# Changing a minibinder against nucleoid-associated protein DLM70_04055

Target, DLM70_04055 from Chloroflexota: MGAGWAEVRGVLNPKMLKQIEQMQADMMKAQEELGAVTVEGSAGGGAVVVVMNGHQQVQSVTIEPEFVDPEDVETLQDAIVAALTNAQDKAQELAQQRMGAATGGLSGLNLPGLP

Starting binder: SPPFLSPEDREELLRRLKELLREGRIEEVFEELRRAAEEYMARHGLSPGNPRAEFLMWIEVISVLIEAIREVMREEARRRRRQ

Modelled complex:
């Protein structure tokens, strides 16, 4: 019949729709901004530095020449992996912080069933 | 990166959300969004602990919700004008 529709009309209206649209626009903007922000991961006491953006795209790798030993390539390989992992962890934290702000917008709508 | 929802998955989610909205089952709408997001991430082999993948998936499923709400509101406006 129409009982459920009466509840929908009380909750879903043009103002509510506009708020959801604004929240989604804010989430899309946060997604775009993550591409412009960078973090730094390092290893080998700073001898290897990896720069990533908030989407975990590597921007640069810097290696001190004196850290490179042609007879010990394994140490360099391990440092590169460690620096990448360190950078990935920081990029993930940055993205989570930006997601938290956008997800807070979901909570601010006071819609039933939202986290 | 590739979209998480195929055109077919998007159409199915849209249809299900519109049915729930028409019936006034608002709490189930958001439960369905969460279920869909988890299912579609699993199909792409993405962990629930991947914040970037989860964020992108939520952007996409919210876009479907917006479309569903708009369509249901237009249907209701049309019905009222005819009466």
């Amino acid at each position: 019949m129409g009982a459920g529709w009466a509840e929908v009309r009380g909750v879903l209206n043009p103002k509510m729709l506009k708020q959801i649209e604004q929240m989604q626009a804010d989430m899309m903007k946060a997604q775009e901004e993550l591409g412009a922000v960078t973090v730094e991961g390092s290893a080998g006491g700073g001898a290897v530095v990896v720069v990533m953006n908030g989407h975990q795209q590597v921007q640069s790798v810097t290696i001190e020449p004196e850290f490179v030993d042609p007879e010990d390539v394994e140490t360099l390989q391990d440092a590169i992996v460690a620096a990448l992992t360190n950078a990935q962890d920081k990029a993930q934290e940055l993205a989570q912080q930006r997601m938290g702000a956008a997800t807070g917008g979901l909570s601010g709508l006071n819609l039933p069933g939202l986290p | 990166s590739p979209p998480f929802l195929s055109p077919e998955d998007r159409e199915e989610l849209l249809r299900r959300l519109k049915e729930l909205l028409r019936e006034g089952r608002i709490e189930e709408v958001f439960e369905e969004l969460r279920r869909a997001a988890e299912e579609y991430m699993a199909r792409h082999g993405l962990s629930p602990g991947n914040p970037r993948a989860e964020f992108l998936m939520w952007i996409e499923v919210i876009s479907v919700l917006i479309e569903a709400i708009r369509e249901v509101m237009r249907e209701e406006a049309r019905r009222r004008r005819r009466q």

All structures and binding effects here are computed predictions, and none has been tested by experiment.

## Design 1: P51T + I69M

Problem. In the binder's third helix, P51 rests against target Q92, and I69 against target L12 and L17. How do threonine and methionine compare with the start?

Solution. Predicted affinity increases, and this design becomes the current lead. T51 has no lasting partner, while M69 keeps the isoleucine's contacts and adds target M16 and I20. Its longer, flexible side chain may fill this hydrophobic patch better, although the gain cannot be assigned to either change.

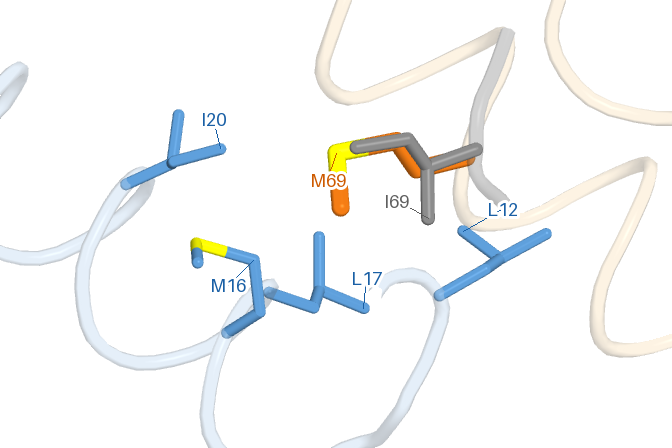
I69M near target L12, M16, L17 and I20, with the old side chain gray, the new one orange and target residues blue. Here and below, any dashes link polar atoms that lie close in one sampled model; some don't hold up in repeat predictions, and the text doesn't count them.

## Design 2: R34M + F55P

Problem. Binder R34, in the second helix, has no steady target contact. F55, in the third, lies against target Q31, A95 and M99. What do methionine and proline do here?

Solution. The modelled interaction gets weaker, so the current lead stays. M34 only grazes target G113, and P55 keeps Q31 and M99 but loses A95. Proline offers less surface and lacks a backbone NH, so it may also strain the helix.

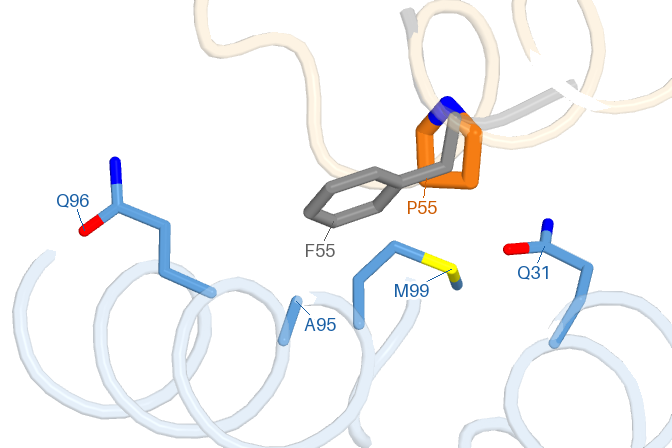
F55P beside target Q31, A95, Q96 and M99.

## Design 3: I62L + R80M

Problem. Binder I62 sits against target M23, Q24 and M27, and R80 lies near the similarly charged target R9. What follows from reshaping one and neutralizing the other?

Solution. Predicted affinity is about the same, and neither change is kept. L62 holds M23 and Q24 but loses M27; M80 has no stable contact. The repulsion near the binder's end may matter little, or its removal may offset the lost packing.

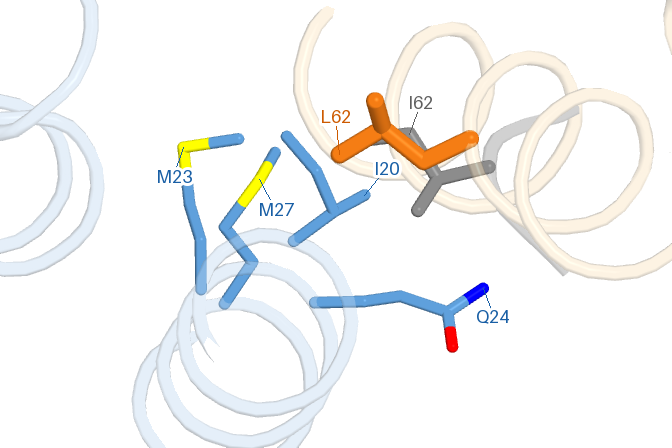
I62L among target I20, M23, Q24 and M27.

## Design 4: R22M + E31S

Problem. Binder R22, in the first helix, brushes target V8, while binder E31, in the second, has no regular partner. Does removing these charges matter?

Solution. The design scores level with the current lead, which stands. M22 skims target G4, W5 and V8, and S31 remains unengaged. Both positions seem too peripheral to contribute much.

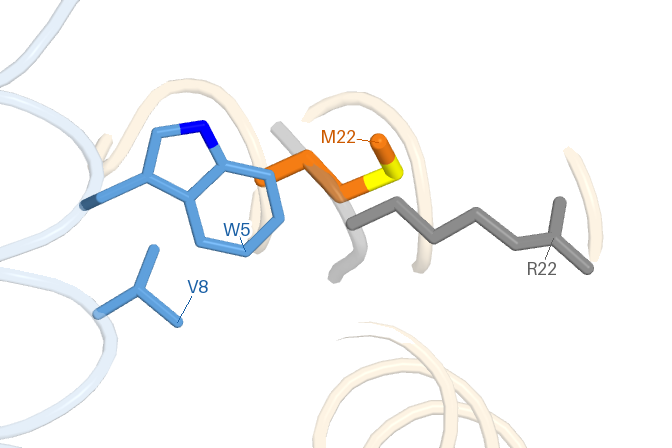
R22M near target W5 and V8.

## Design 5: V61G + S63G

Problem. In the binder's third helix, V61 makes no steady target contact and S63 just reaches target Q24. What happens when both become glycine?

Solution. The modelled interaction gets stronger, making this the current lead. Neither glycine adds a contact. Elsewhere, binder F55 gains target Q96 and binder L65 loses target I20. Glycine usually destabilizes helices, and these small shifts do not explain the result.

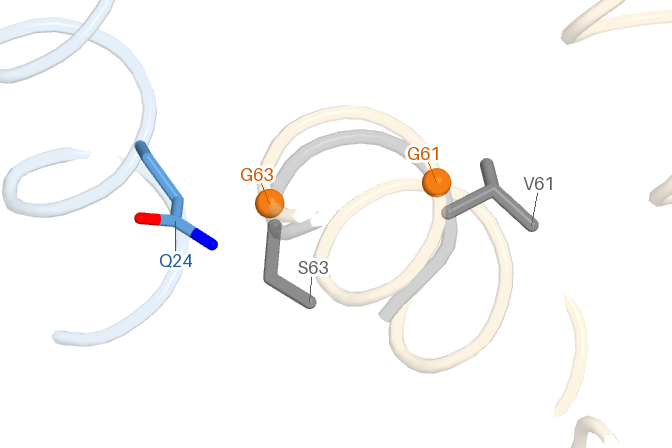
S63G and V61G with target Q24.

## Design 6: I66L + M73L

Problem. Along the same helix, I66 meets target I20, E21 and Q24, and M73 covers target L12, N13, P14 and L17. How does leucine fare at both sites?

Solution. Predicted affinity holds steady, and the current lead is retained. Each leucine keeps its predecessor's partners, suggesting that these sites accept different hydrophobic side chains of similar size.

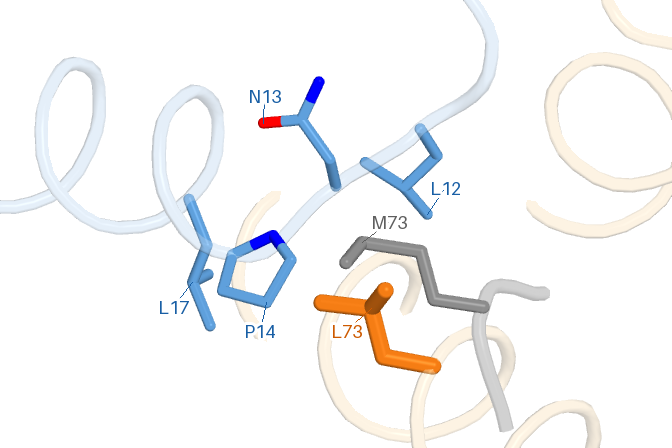
M73L against target L12, N13, P14 and L17.

## Design 7: F55V + I59T

Problem. Binder F55 now touches target A95, Q96 and M99. I59 nestles against target M27, M28 and Q31, with a backbone hydrogen bond to Q24. What is the effect of smaller, branched replacements?

Solution. The design scores far below the current lead and is dropped. V55 touches Q31 and M99, while T59 loses the hydrogen bond and only skims Q24, M27 and M28. A polar hydroxyl probably suits the methionine surface poorly, though valine at 55 may share the blame.

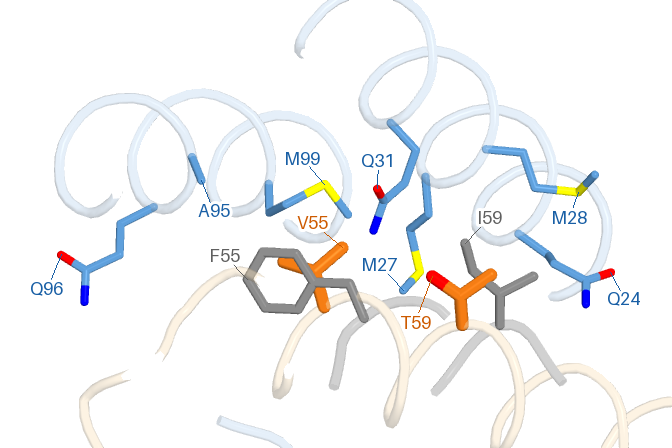
F55V and I59T with target Q24, M27, M28, Q31, A95, Q96 and M99.

## Design 8: E54I + F55N

Problem. Binder E54 has no lasting partner, and neighboring F55 contacts target A95, Q96 and M99. What if 54 becomes hydrophobic and 55 polar?

Solution. The pair is expected to help and becomes the current lead. I54 settles against target G113, while N55 hydrogen-bonds to target Q31 and still touches M99. Binder R34 also gains a hydrogen bond to the target's L109 backbone, and binder E38 meets target P112. A better grip on this terminal loop may contribute, but neither change is isolated.

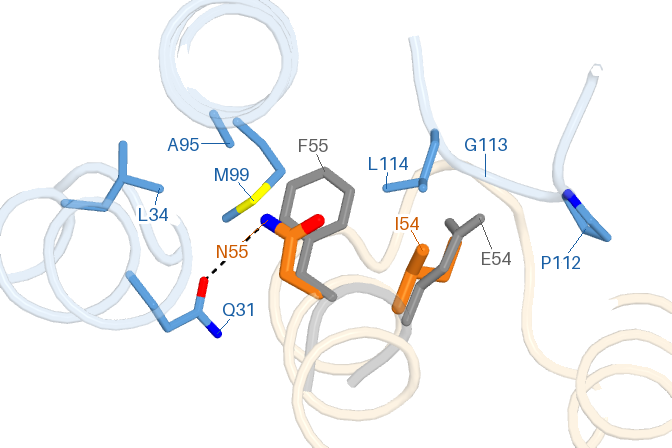
F55N and E54I with target Q31, L34, A95, M99, P112, G113 and L114.

## Design 9: E38L + I59R

Problem. Binder E38 leans on target P112, and I59 on target M27, M28 and Q31. How do leucine and arginine compare?

Solution. Predicted affinity decreases sharply, so both changes are discarded. L38 loses P112. R59 retains M28 and the backbone bond to target Q24 but gives up M27 and Q31. Binder R34, G49 and T51 also lose hydrogen bonds. A long, charged side chain among the methionines plausibly unsettles the wider interface.

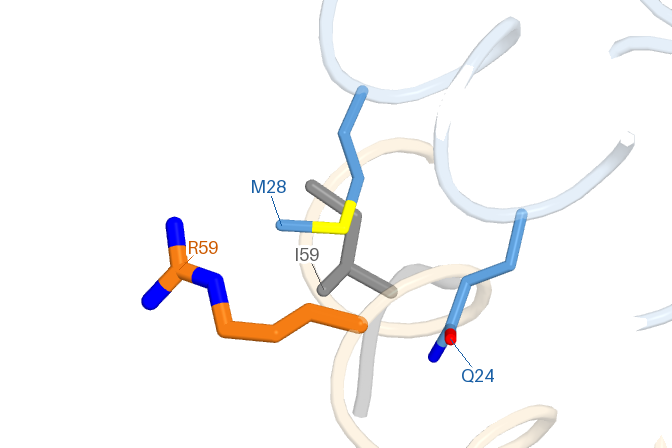
I59R near target Q24 and M28, with the old binder laid onto the new pose.

## Design 10: T51Q + E76Q

Problem. Binder T51 now hydrogen-bonds to target Q56 and touches A95. Far along the helix, E76 rests on target W5. What does glutamine do at both positions?

Solution. These changes are expected to hurt and are not kept. Q51 trades its old partners for target Q96 and hydrogen bonds to Q92 and the G113 backbone. Q76 loses W5, and binder G49 loses its backbone bond to Q92. The new bonds may not compensate for the arrangement they displace.

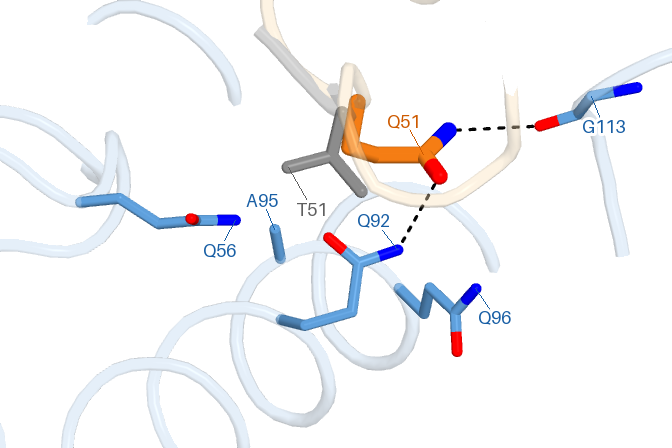
T51Q with target Q56, Q92, A95, Q96 and G113.

## Design 11: I26R + R80P

Problem. I26, in the binder's second helix, contacts target V11, and R80 lies against target R9. How do arginine and proline affect the prediction?

Solution. There is no appreciable difference, so the current lead remains. R26 lies against target W5, L12 and M16 and forms hydrogen bonds involving the backbone at W5, V8, G10 and V11. P80 has no steady partner, and binder E76 loses W5. The cost of burying arginine's polar groups may cancel its added contacts.

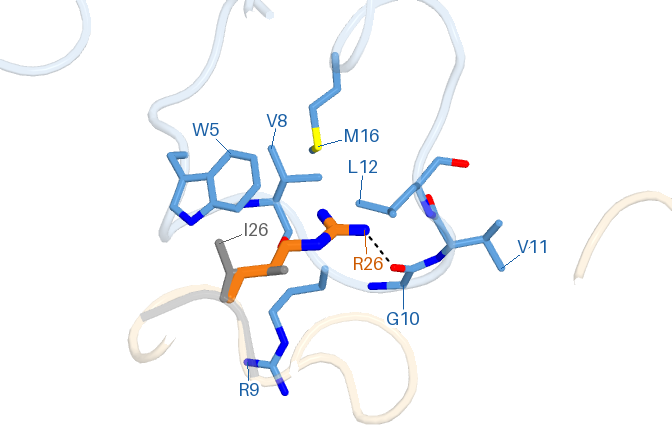
I26R with target W5, V8, R9, G10, V11, L12 and M16.

## Design 12: I59V + M73I

Problem. Binder I59 touches target M27, M28 and Q31, while M73 spans target L12, N13, P14 and L17. What comes of shortening both?

Solution. The modelled interaction is essentially unchanged, and the current lead stays. V59 loses Q31 but preserves both methionine contacts and the backbone bond to target Q24. I73 keeps only the leucines. Alongside the threonine and arginine designs, this suggests that hydrophobic character matters more than exact size at 59.

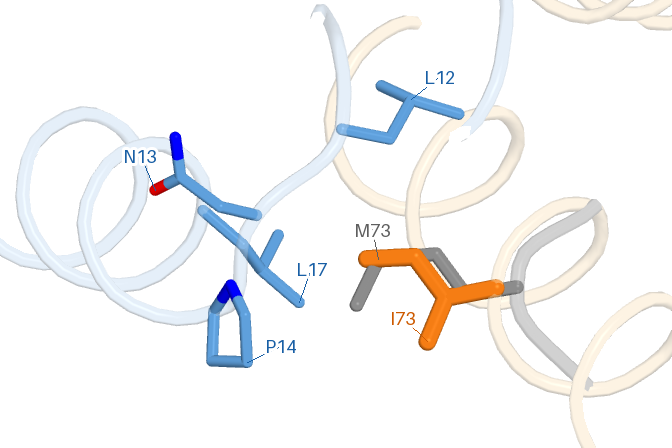
M73I beside target L12, N13, P14 and L17.

## Design 13: T51N + R80A

Problem. Binder T51 bonds to target Q56 and touches A95, and R80 adjoins target R9. How do asparagine and alanine fare?

Solution. The design scores below the current lead and is set aside. N51 keeps A95 but bonds to the target's Q92 backbone instead of Q56; A80 has no regular contact. As in the T51Q design, binder G49 loses its bond to Q92. Since other replacements at 80 appeared in neutral designs, position 51 is the likelier cause.

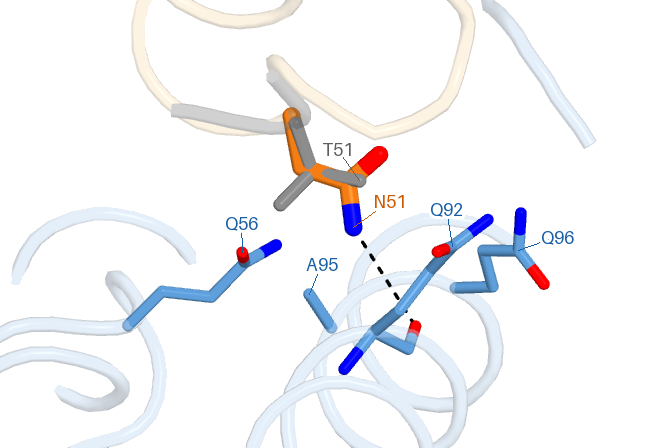
T51N near target Q56, Q92, A95 and Q96.

## Design 14: K18L + L56E

Problem. K18, in the binder's first helix, has no steady target contact, while binder L56 touches target Q31. What happens with leucine at 18 and glutamate at 56?

Solution. Predicted affinity stays about level, and neither change carries forward. L18 remains unengaged, while E56 keeps the Q31 contact and adds a hydrogen bond to it. Glutamine can offer both packing surface and polar groups, which may be why either residue fits.

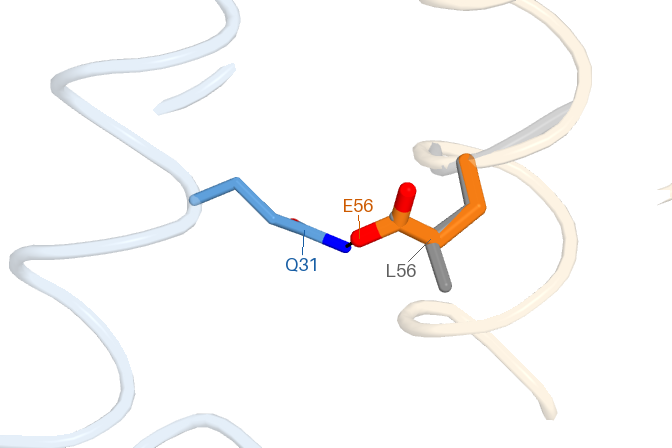
L56E beside target Q31.

## Design 15: N55R + W58S

Problem. Binder N55 bonds to target Q31 and touches M99. W58 lies against target L111, P112 and L114, hydrogen-bonding to the P112 backbone. What results from enlarging 55 and shrinking 58?

Solution. The modelled interaction gets weaker, leaving the current lead in place. R55 touches target Q31, M99 and L114 and bonds to target H55 and the G113 backbone, but not to Q31. S58 retains the leucines and the backbone bond, yet its packing against P112 disappears, as does that of binder R34 and E38. Losing the broad indole ring probably loosens this loop, though arginine may contribute.

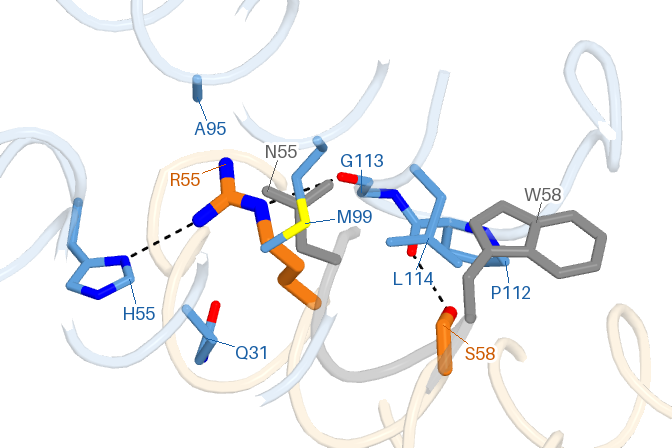
N55R and W58S with target Q31, H55, A95, M99, P112, G113 and L114.

## Design 16: I26V + I66V

Problem. Binder I26 touches target V11, and I66 meets target I20, E21 and Q24. Does trimming each to valine matter?

Solution. The design scores much like the current lead, which is kept. V26 loses V11, while V66 loses Q24 but holds I20 and E21. The lost contacts appear dispensable, perhaps because hydrophobic packing on I20 survives.

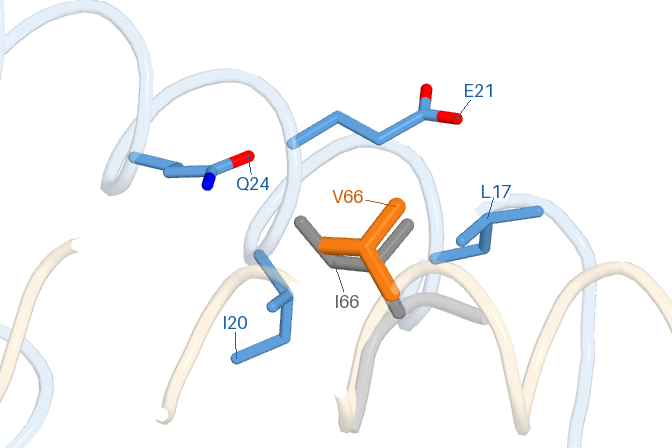
I66V with target L17, I20, E21 and Q24.

## Design 17: N55F + M69I

Problem. Binder N55 engages target Q31 and M99, and M69 contacts target L12, M16, L17 and I20. What happens when both revert to their starting residues?

Solution. Predicted affinity hardly moves, and the current lead stands. F55 replaces the hydrogen bond with packing on target Q31, L34, A95 and M99, while I69 loses M16 and I20. Unless the effects cancel, neither N55 nor M69 seems essential to the earlier gains.

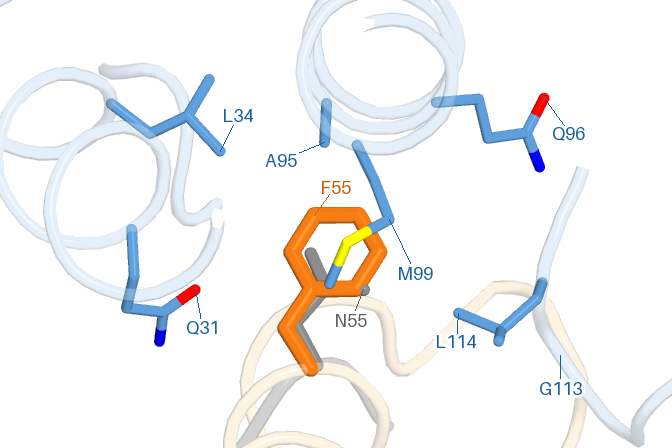
N55F with target Q31, L34, A95, Q96, M99, G113 and L114.

## The resulting binder

Design 8 is the best overall, carrying P51T + E54I + F55N + V61G + S63G + I69M. It scores far above the start, and its interface is predicted with confidence.

Final binder: SPPFLSPEDREELLRRLKELLREGRIEEVFEELRRAAEEYMARHGLSPGNTRAINLMWIEGIGVLIEAMREVMREEARRRRRQ

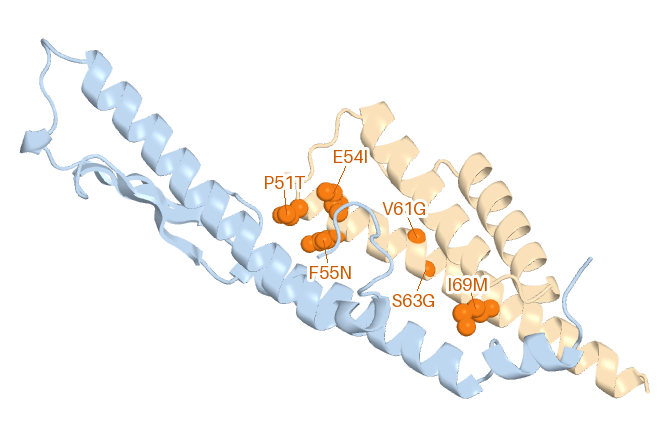
The final complex, with the target pale blue, the binder pale orange and side chains that differ from the start as orange spheres.

## What this target wants

The predictions favor a long binder helix with a hydrophobic face. Position 59 suits isoleucine or valine against target M27 and M28. Binder positions 62, 66, 69 and 73 accept varied nonpolar side chains along the target's L12 to Q24 stretch, while binder R70 forms a salt bridge with target E21.

Near the target's L109 to L114 loop, the favored arrangement has tryptophan at binder position 58 and isoleucine at 54, supported by binder R34 and E38. Threonine is preferred at 51, bonding to target Q56 while binder G49 bonds to Q56 and Q92. Position 55 accommodates asparagine for hydrogen bonding or phenylalanine for packing. The glycines at 61 and 63 accompany a predicted gain that remains unexplained.

The models argue against threonine or arginine at 59, amides at 51, serine at 58, and proline, valine or arginine at 55, although each is seen only alongside another change. Extra contacts near the target's N-terminus, or removal of the like-charge pairing with target R9, bring no evident predicted benefit.